Side-chain substitutions in a nanobody directed at a HEPN domain-containing protein

A surface that interleaves acidic, basic and nonpolar side chains poses a chemical problem: a binder must displace water from it without leaving buried polar groups unpaired. The site considered here, on the SAV-6107-like HEPN domain-containing protein from Gemmatimonadota, is such a surface, formed by helices and adjoining loops.

Target sequence: MPSKSAPRPPAPSDHPVRDAADALCRAAQESSHQHDRLARVLKHGLDDLELEGVAEVVDLCDGILVKATARYEMVAADGRARDEAWWRAANALWMAAREYCRRHAQSDAVATRLKKHGTKELSEISVEYELELSARMALRQALAGYLAIRPEAA

Starting nanobody (VHH, 122 residues): QVQLQESGGGLVQAGGSLRLSCAASGNIGSNSIMGWYRQAPGKEREFVASITYGGNTNYADSVKGRFTISRDNAKNTVYLQMNSLKPEDTAVYYCAVGRILGSGSLAFIEYWGQGTQVTVSS

The predicted pose of the binder on its target:
């Protein structure tokens, strides 16, 4: 019969949850970078093809962020709540990303309706834009907090 | 950058007609909404009409049946045909363009004209 002193299996959650948090961090970084680029292009009034190209890249980056947010939620559900600084920073990043993704989806639904059916008020989208912007700023703060704990995630 | 140039305002007798035009410089894209708003003295700005790139229209109740909005996508120009004008249509009329980029909320851009006066005498 095999030995009863077999080594304990490694803790099952550390690498997968950490990998998911790091992927979320990278997705949030790239999303933040491309939003900054879009803001600069909008401010300078550059040619419309360049503007559309940057907006398409932003869309792709935010799509990746949505997927990374969902993956962290799925992977972290297999782990236990923890009171370590790393786990608190990863959870804060995830919560901010989830809220941003929710606001982004709401803003996109409004924009889609406006493109198809029009509007009686052009400022209708600006309320959703301000809410999304606030969520993006909170995401930047949570991202900075995660990187302060885990700079190698950059 | 998009600039809007309005034309067609003026003085007209009640029951008459005017046609407003607004040309947008630059490419406003296939996700643009063009429209007209107006502001009478002592009143808040109000919606008049809008039209999507695909031709879907919206009108304020006060102008339905009398005003027709249309656009020429090749010229990036929106028109407002105003028939059966009433003194209460007297206002400064503003052209507006909303442009939605990508996932719309990211870069919804509003452009506004300087306005053109429409005065309807009784």
């Amino acid at each position: 019969m095999p030995s009863k002193s077999a080594p304990r299996p490694p803790a099952p959650s550390d690498h997968p949850v950490r990998d998911a948090a790091d992927a979320l961090c990278r997705a949030a970084q790239e999303s933040s970078h491309q939003h900054d680029r879009l803001a600069r292009v909008l401010k300078h009034g550059l040619d419309d093809l360049e503007l559309e190209g940057v907006a398409e890249v932003v869309d792709l980056c935010d799509g990746i962020l949505v997927k990374a947010t969902a993956r962290y939620e799925m992977v972290a559900a297999d782990g236990r709540a923890r009171d370590e600084a790393w786990w608190r920073a990863a959870n804060a990043l995830w919560m901010a990303a989830r809220e941003y993704c929710r606001r982004h989806a709401q803003s996109d639904a409004v924009a889609t309706r406006l493109k198809k059916h029009g509007t009686k008020e052009l400022s209708e989208i600006s309320v959703e834009y301000e809410l999304e912007l606030s969520a993006r700023m909170a995401l930047r703060q949570a991202l900075a907090g995660y990187l302060a704990i885990r700079p190698e995630a950059a | 950058q998009v600039q809007l140039q309005e034309s067609g305002g003026g003085l007209v007798q009640a029951g008459g007609s005017l046609r407003l035009s607004c040309a947008a410089s630059g490419n406003i894209g296939s996700n643009s909404i063009m429209g007209w708003y107006r502001q009478a003295p002592g009143k808040e700005r109000e919606f008049v009409a809008s039209i999507t790139y695909g031709g879907n229209t919206n009108y304020a109740d006060s102008v339905k049946g009398r005003f027709t909005i249309s656009r020429d996508n090749a010229k990036n120009t929106v028109y407002l045909q105003m028939n059966s004008l009433k003194p209460e249509d007297t206002a400064v009329y503003y052209c507006a363009v909303g442009r939605i980029l990508g996932s719309g909320s990211l870069a919804f851009i509003e452009y506004w004209g300087q306005g053109t006066q429409v005065t309807v005498s009784s």

All structures and binding outcomes are computed predictions, with no experiment behind them. Numbering is sequential along each chain. Substitutions are always in the binder, and each variant is compared with the parent, the best design so far, which changes only where stated.

Here p.Gly26Phe + p.Ile100Tyr + p.Gly104Pro is examined. Predicted binding is diminished. In the parent, CDR3 Ile100 rests against target Ala111, Leu114 and Lys115, binder Gly104 skims target Asp108 and Ala111, and CDR1 Gly26 has no steady partner. The variant cannot be placed reliably, so the cause is unresolved.

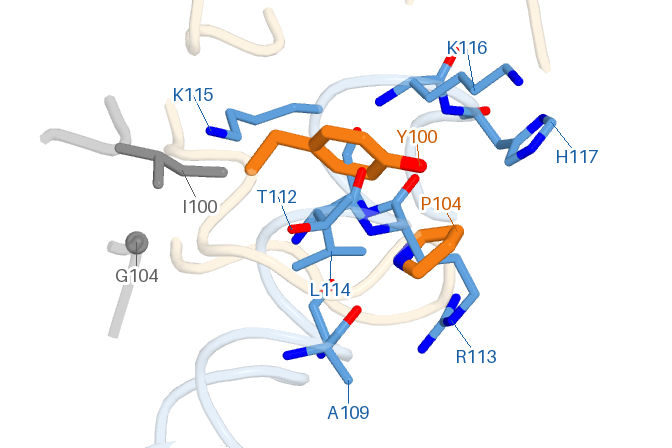
Close-up of p.Ile100Tyr + p.Gly104Pro overlaid on the parent's pose near target Leu114 and Lys115, with old side chains gray, new ones orange and target residues blue. Here and below, any dashes link polar atoms that lie close in one sampled model; a bond that most other predictions lack is treated as absent in the text.

The predicted effect of p.Asn56Tyr + p.Asn58Met + p.Gly98Ala is neutral for binding. The CDR2 asparagines give up hydrogen bonds to the target backbone at Lys116 and His117. In possible compensation, tyrosine leans on target His117 and methionine lies along target Gly118 to Lys120. CDR3 position 98 still only grazes target Leu122.

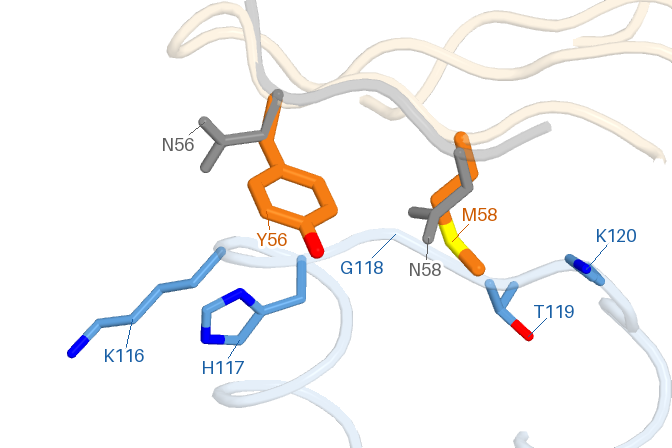
Close-up of p.Asn56Tyr + p.Asn58Met beside target Lys116 to Lys120.

The computed binding call for p.Thr52Ile is no change. This CDR2 side chain shifts its contact from target His117 to Lys116, and the threonine hydroxyl appears dispensable.

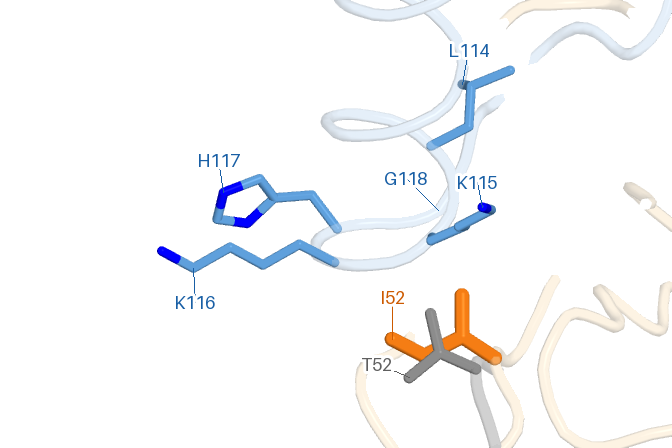
Close-up of p.Thr52Ile with target Lys116 and His117.

With p.Ile100Asp in place, the binder is expected to bind the target worse. No dependable bound arrangement emerges. Isoleucine offers nonpolar surface to target Ala111, Leu114 and Lys115, whereas a carboxylate would probably cover them less well and be costly to strip of water.

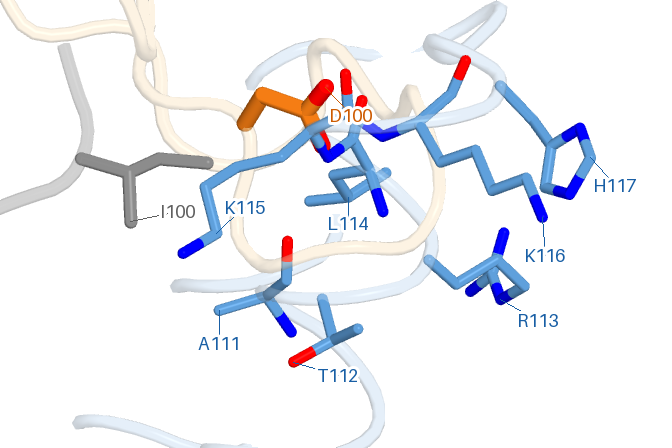
Close-up of p.Ile100Asp overlaid on the parent's pose, with target Ala111, Leu114 and Lys115.

In this binder, p.Asn56Val does not alter predicted binding. Contact with target His117 replaces the hydrogen bond to the target Lys116 backbone, which therefore seems inessential.

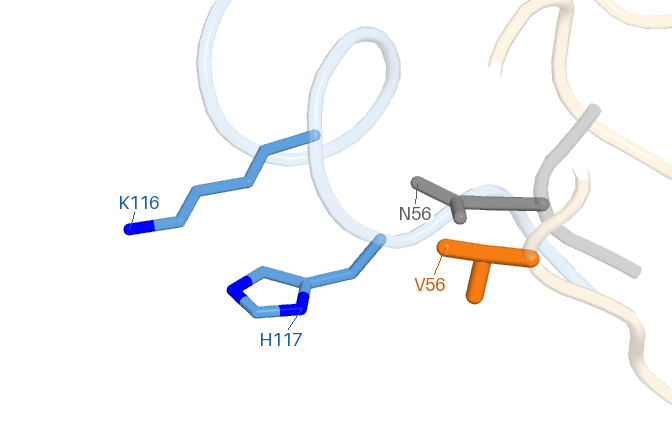
Close-up of p.Asn56Val with target Lys116 and His117.

Compared with the parent, the binder carrying p.Asn56Trp + p.Gly102His shows essentially no change in modelled affinity. Tryptophan lies against target His117 and bonds to its backbone instead of that of Lys116. The CDR3 histidine, like the glycine before it, only brushes target Lys115. Binder Ser103 loses a hydrogen bond to target Asp59, perhaps offsetting the new packing.

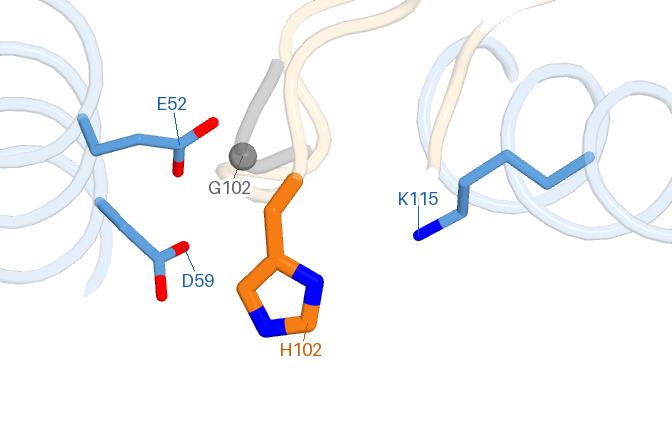
Close-up of p.Gly102His with target Glu52, Asp59 and Lys115.

Here p.Arg99Ser + p.Ser105Asp + p.Phe108Leu is examined. Computed binding is diminished, and the variant's position on the target is uncertain. These CDR3 changes remove the salt-bridge partner of target Asp48, put an acid where serine bonds to target Glu132, and shrink the side chain covering target Leu122 and Ile125. Poorer charge matching is plausible, but no substitution is isolated.

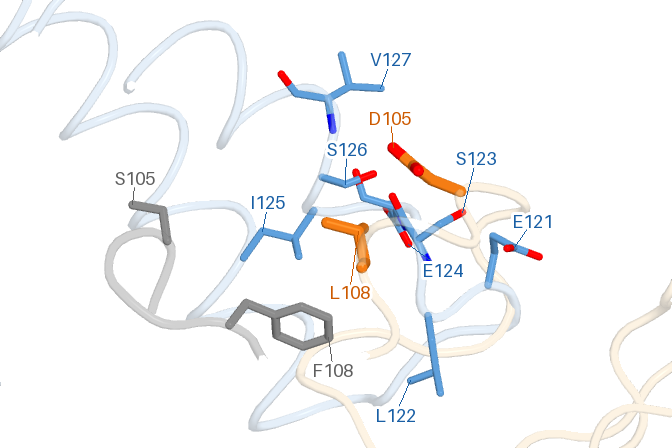
Close-up of p.Ser105Asp + p.Phe108Leu overlaid on the parent's pose, with target Leu122 and Ile125.

For p.Gly102Arg + p.Ser105Ile + p.Leu106Met, the modelled effect on binding is neutral. Arginine reaches target Glu56, isoleucine meets target Ser107 and Ile125, and methionine extends beyond target His35 to Tyr129, Glu132, Leu133 and Arg136. Hydrogen bonds to target Glu132 and Asp59 disappear, which may cancel the benefit of broader contact.

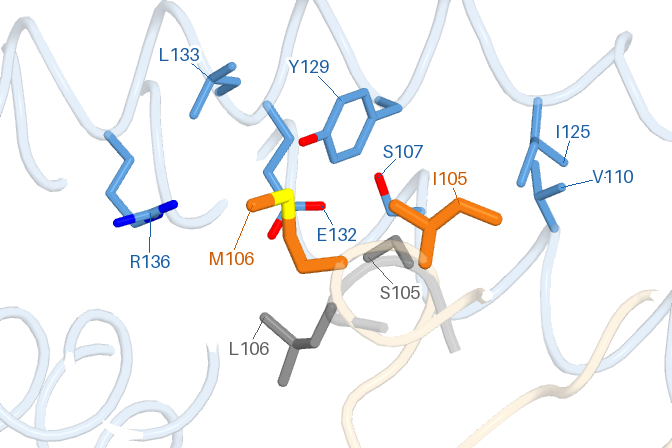
Close-up of p.Ser105Ile + p.Leu106Met with target Ser107, Ile125, Tyr129 and Glu132.

The predicted binding call for p.Gly26His is no change. Glycine has no lasting contact and histidine scarcely reaches target Leu46, consistent with a peripheral position.

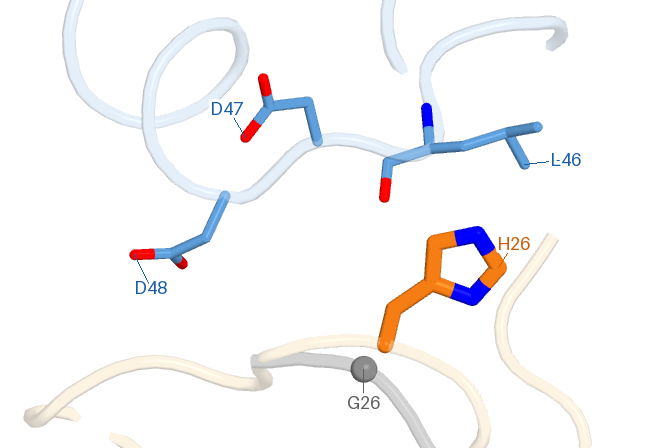
Close-up of p.Gly26His with target Leu46, Asp47 and Asp48.

With p.Ser105Leu in place, the binder is predicted to bind far better, and this variant becomes the parent. Serine touches target Ser107 and bonds to Glu132; leucine nestles among target Ser107, Val110, Ala111, Glu128 and Tyr129, while its backbone bonds to Ser107 and Glu132. The backbones of binder Gly104 and Leu106 gain bonds to target Asp108 and Glu132, respectively, although some contact with target Leu122 is lost. Leucine probably fills a recess and seats the loop. The neutral isoleucine-containing variant suggests that shape matters too, though its other substitutions cloud the comparison.

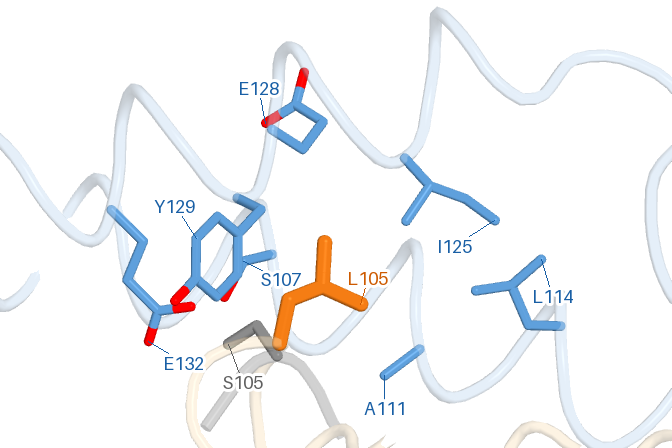
Close-up of p.Ser105Leu with target Ser107, Ala111, Glu128, Tyr129 and Glu132.

In this binder, p.Ser103Arg reduces predicted binding. The backbone bond to target Asp59 survives and another forms to target Lys115, but the hydroxyl's bonds to target Asp59 and His104 vanish. Binder Ile100 and Leu105 also lose contact with target Ala111 and Glu128, respectively, suggesting that arginine shifts the loop in this parent.

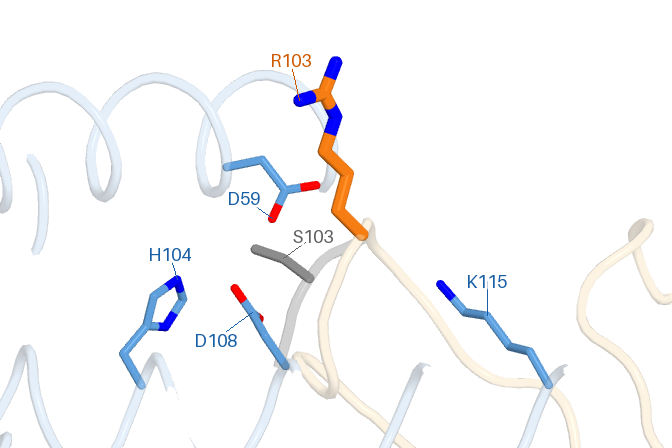
Close-up of p.Ser103Arg with target Asp59, His104, Asp108 and Lys115.

Relative to the parent, the binder carrying p.Leu101Phe + p.Gly104Ala + p.Ile109Val shows a large loss of predicted affinity. Phenylalanine keeps target Leu51 and adds Glu52, valine meets target Leu46 instead of Leu42, and alanine lacks glycine's backbone bond to target Asp108. Binder Arg99 loses a salt bridge to target Glu52, and binder Leu105 its bond to target Glu132. CDR3 seems unsettled, with no single substitution identifiable as the cause.

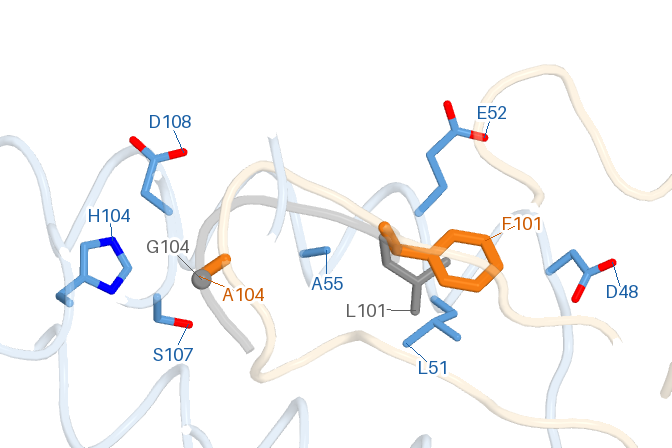
Close-up of p.Leu101Phe + p.Gly104Ala with target Leu51, Glu52, Ser107 and Asp108.

Here p.Gly98Leu + p.Gly104Ser is examined. Modelled binding is enhanced, and both substitutions are carried forward. Serine bonds to target Glu132 in place of glycine's link to target Asp108, whose backbone now pairs with that of binder Ser103. Leucine makes glancing contact with target Leu114 and Ile125, where glycine made none. The rearranged hydrogen bonds may explain the gain, but the two contributions are not separated.

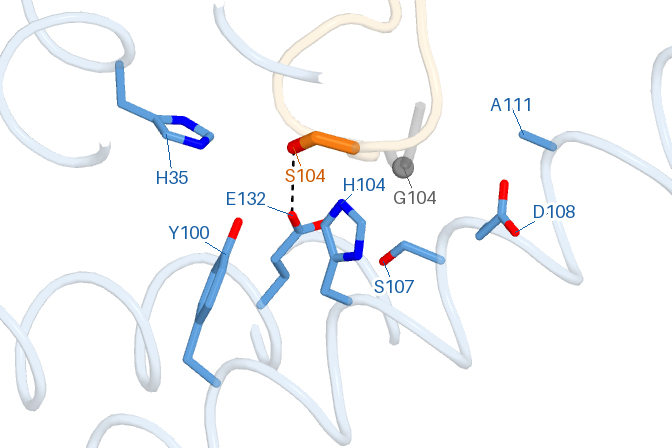
Close-up of p.Gly104Ser with target His104, Asp108 and Glu132.

The computed effect of p.Ser103Thr + p.Phe108Leu is neutral for binding. Threonine preserves serine's backbone bonds, and its hydroxyl engages target Asp59 and His104 instead of Asp108. Leucine largely gives up phenylalanine's coverage of target Ala111, Leu114 and Ile125, so opposing effects may balance.

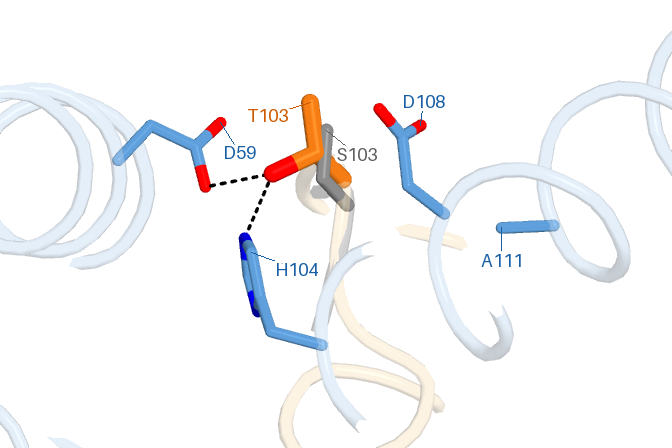
Close-up of p.Ser103Thr with target Asp59, His104 and Asp108.

The predicted binding call for p.Asn58Arg + p.Ser103Lys + p.Glu110Trp is a gain, and all three enter the parent. Where CDR3 glutamate hardly reaches target Leu122, tryptophan covers target Thr119, Leu122 and Ile125, a largely nonpolar patch suited to its ring. Lysine keeps serine's backbone bonds and lies along target Asp59, His104 and Asp108. Arginine bonds to the target backbone at Gly118 rather than His117, but approaches the like-charged target Lys120. Framework Tyr37 gains bonds to target Thr119 and Lys120. Credit belongs to the combination.

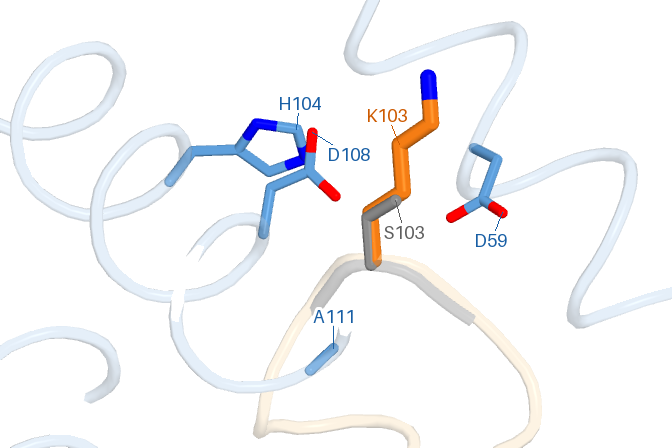
Close-up of p.Ser103Lys with target Asp59, His104 and Asp108.

With p.Arg58Gly in place, the binder is expected to bind about the same. This position's contacts with target His117, Gly118 and Lys120 disappear, as does any repulsion from that lysine. Arginine thus appears to add little overall, pointing to binder Lys103, Trp110 or both for the preceding gain.

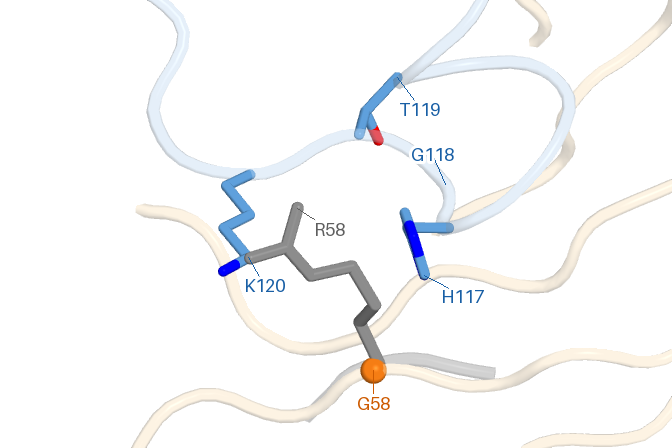
Close-up of p.Arg58Gly beside target His117 to Lys120.

In this binder, p.Leu98Arg + p.Phe108Leu sharply reduces computed binding. Position 98 loses its close fit against target Thr119, leaving a charge near target Leu122 and Ile125, while position 108 retains only target Ile125. Because p.Phe108Leu is tolerated in an earlier combination, arginine is the likelier cause, though it is not tested alone.

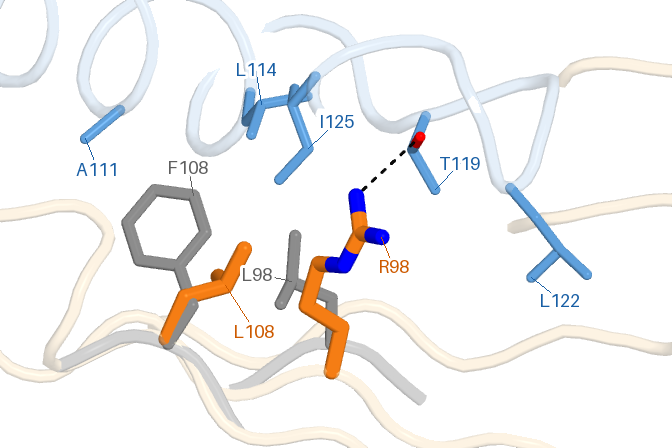
Close-up of p.Leu98Arg + p.Phe108Leu with target Leu114, Thr119, Leu122 and Ile125.

Compared with the parent, the binder carrying p.Ser104Lys shows a large loss of modelled affinity. Lysine touches target Asp59 and bonds to target His104, but serine's bond to target Glu132 is gone, as are the bonds from framework Tyr37 to target Thr119 and Lys120. The long side chain may displace the binder more widely.

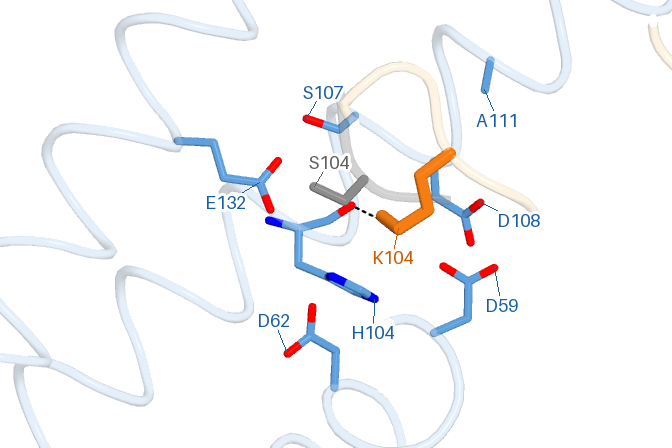
Close-up of p.Ser104Lys with target Asp59, His104 and Glu132.

The best design overall carries p.Asn58Arg + p.Gly98Leu + p.Ser103Lys + p.Gly104Ser + p.Ser105Leu + p.Glu110Trp. Its interface is modelled with confidence, and it is predicted to bind far better than the starting nanobody.

Final sequence: QVQLQESGGGLVQAGGSLRLSCAASGNIGSNSIMGWYRQAPGKEREFVASITYGGNTRYADSVKGRFTISRDNAKNTVYLQMNSLKPEDTAVYYCAVLRILGKSLLAFIWYWGQGTQVTVSS

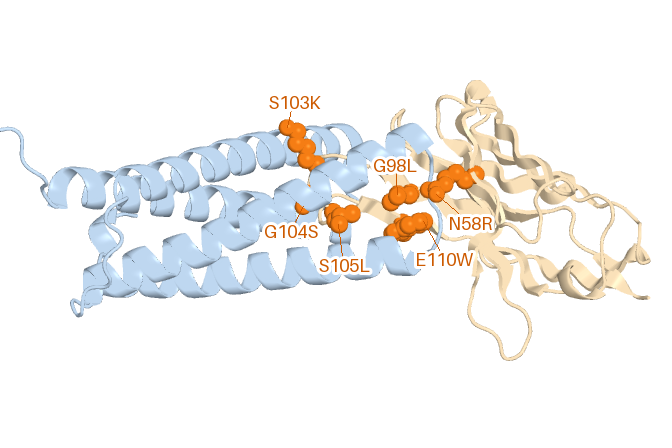
The whole final complex, with the target pale blue, the binder pale orange and side chains that differ from the start as orange spheres.

The predictions favor a CDR3 that combines nonpolar packing with hydrogen bonds to target Asp59, Asp108 and Glu132. The clearest preference is leucine at binder position 105, between target Ser107 and Tyr129, accompanied by a serine at binder position 104 that reaches target Glu132. Binder Ile100, Phe108 and Trp110 supply hydrophobic cover around target Leu114, Lys115, Leu122 and Ile125, while binder Arg99 pairs with target Asp48 and Glu52. Binder position 103 keeps its backbone bond to target Asp59 and accepts threonine or lysine in combinations, although arginine alone fares worse. Binder positions 26, 52, 56, 58 and 102 tolerate change without evident benefit. In the binder, the predictions disfavor aspartate at 100 and lysine at 104 and, less certainly because other substitutions accompany them, arginine at 98, alanine or proline at 104 and aspartate at 105.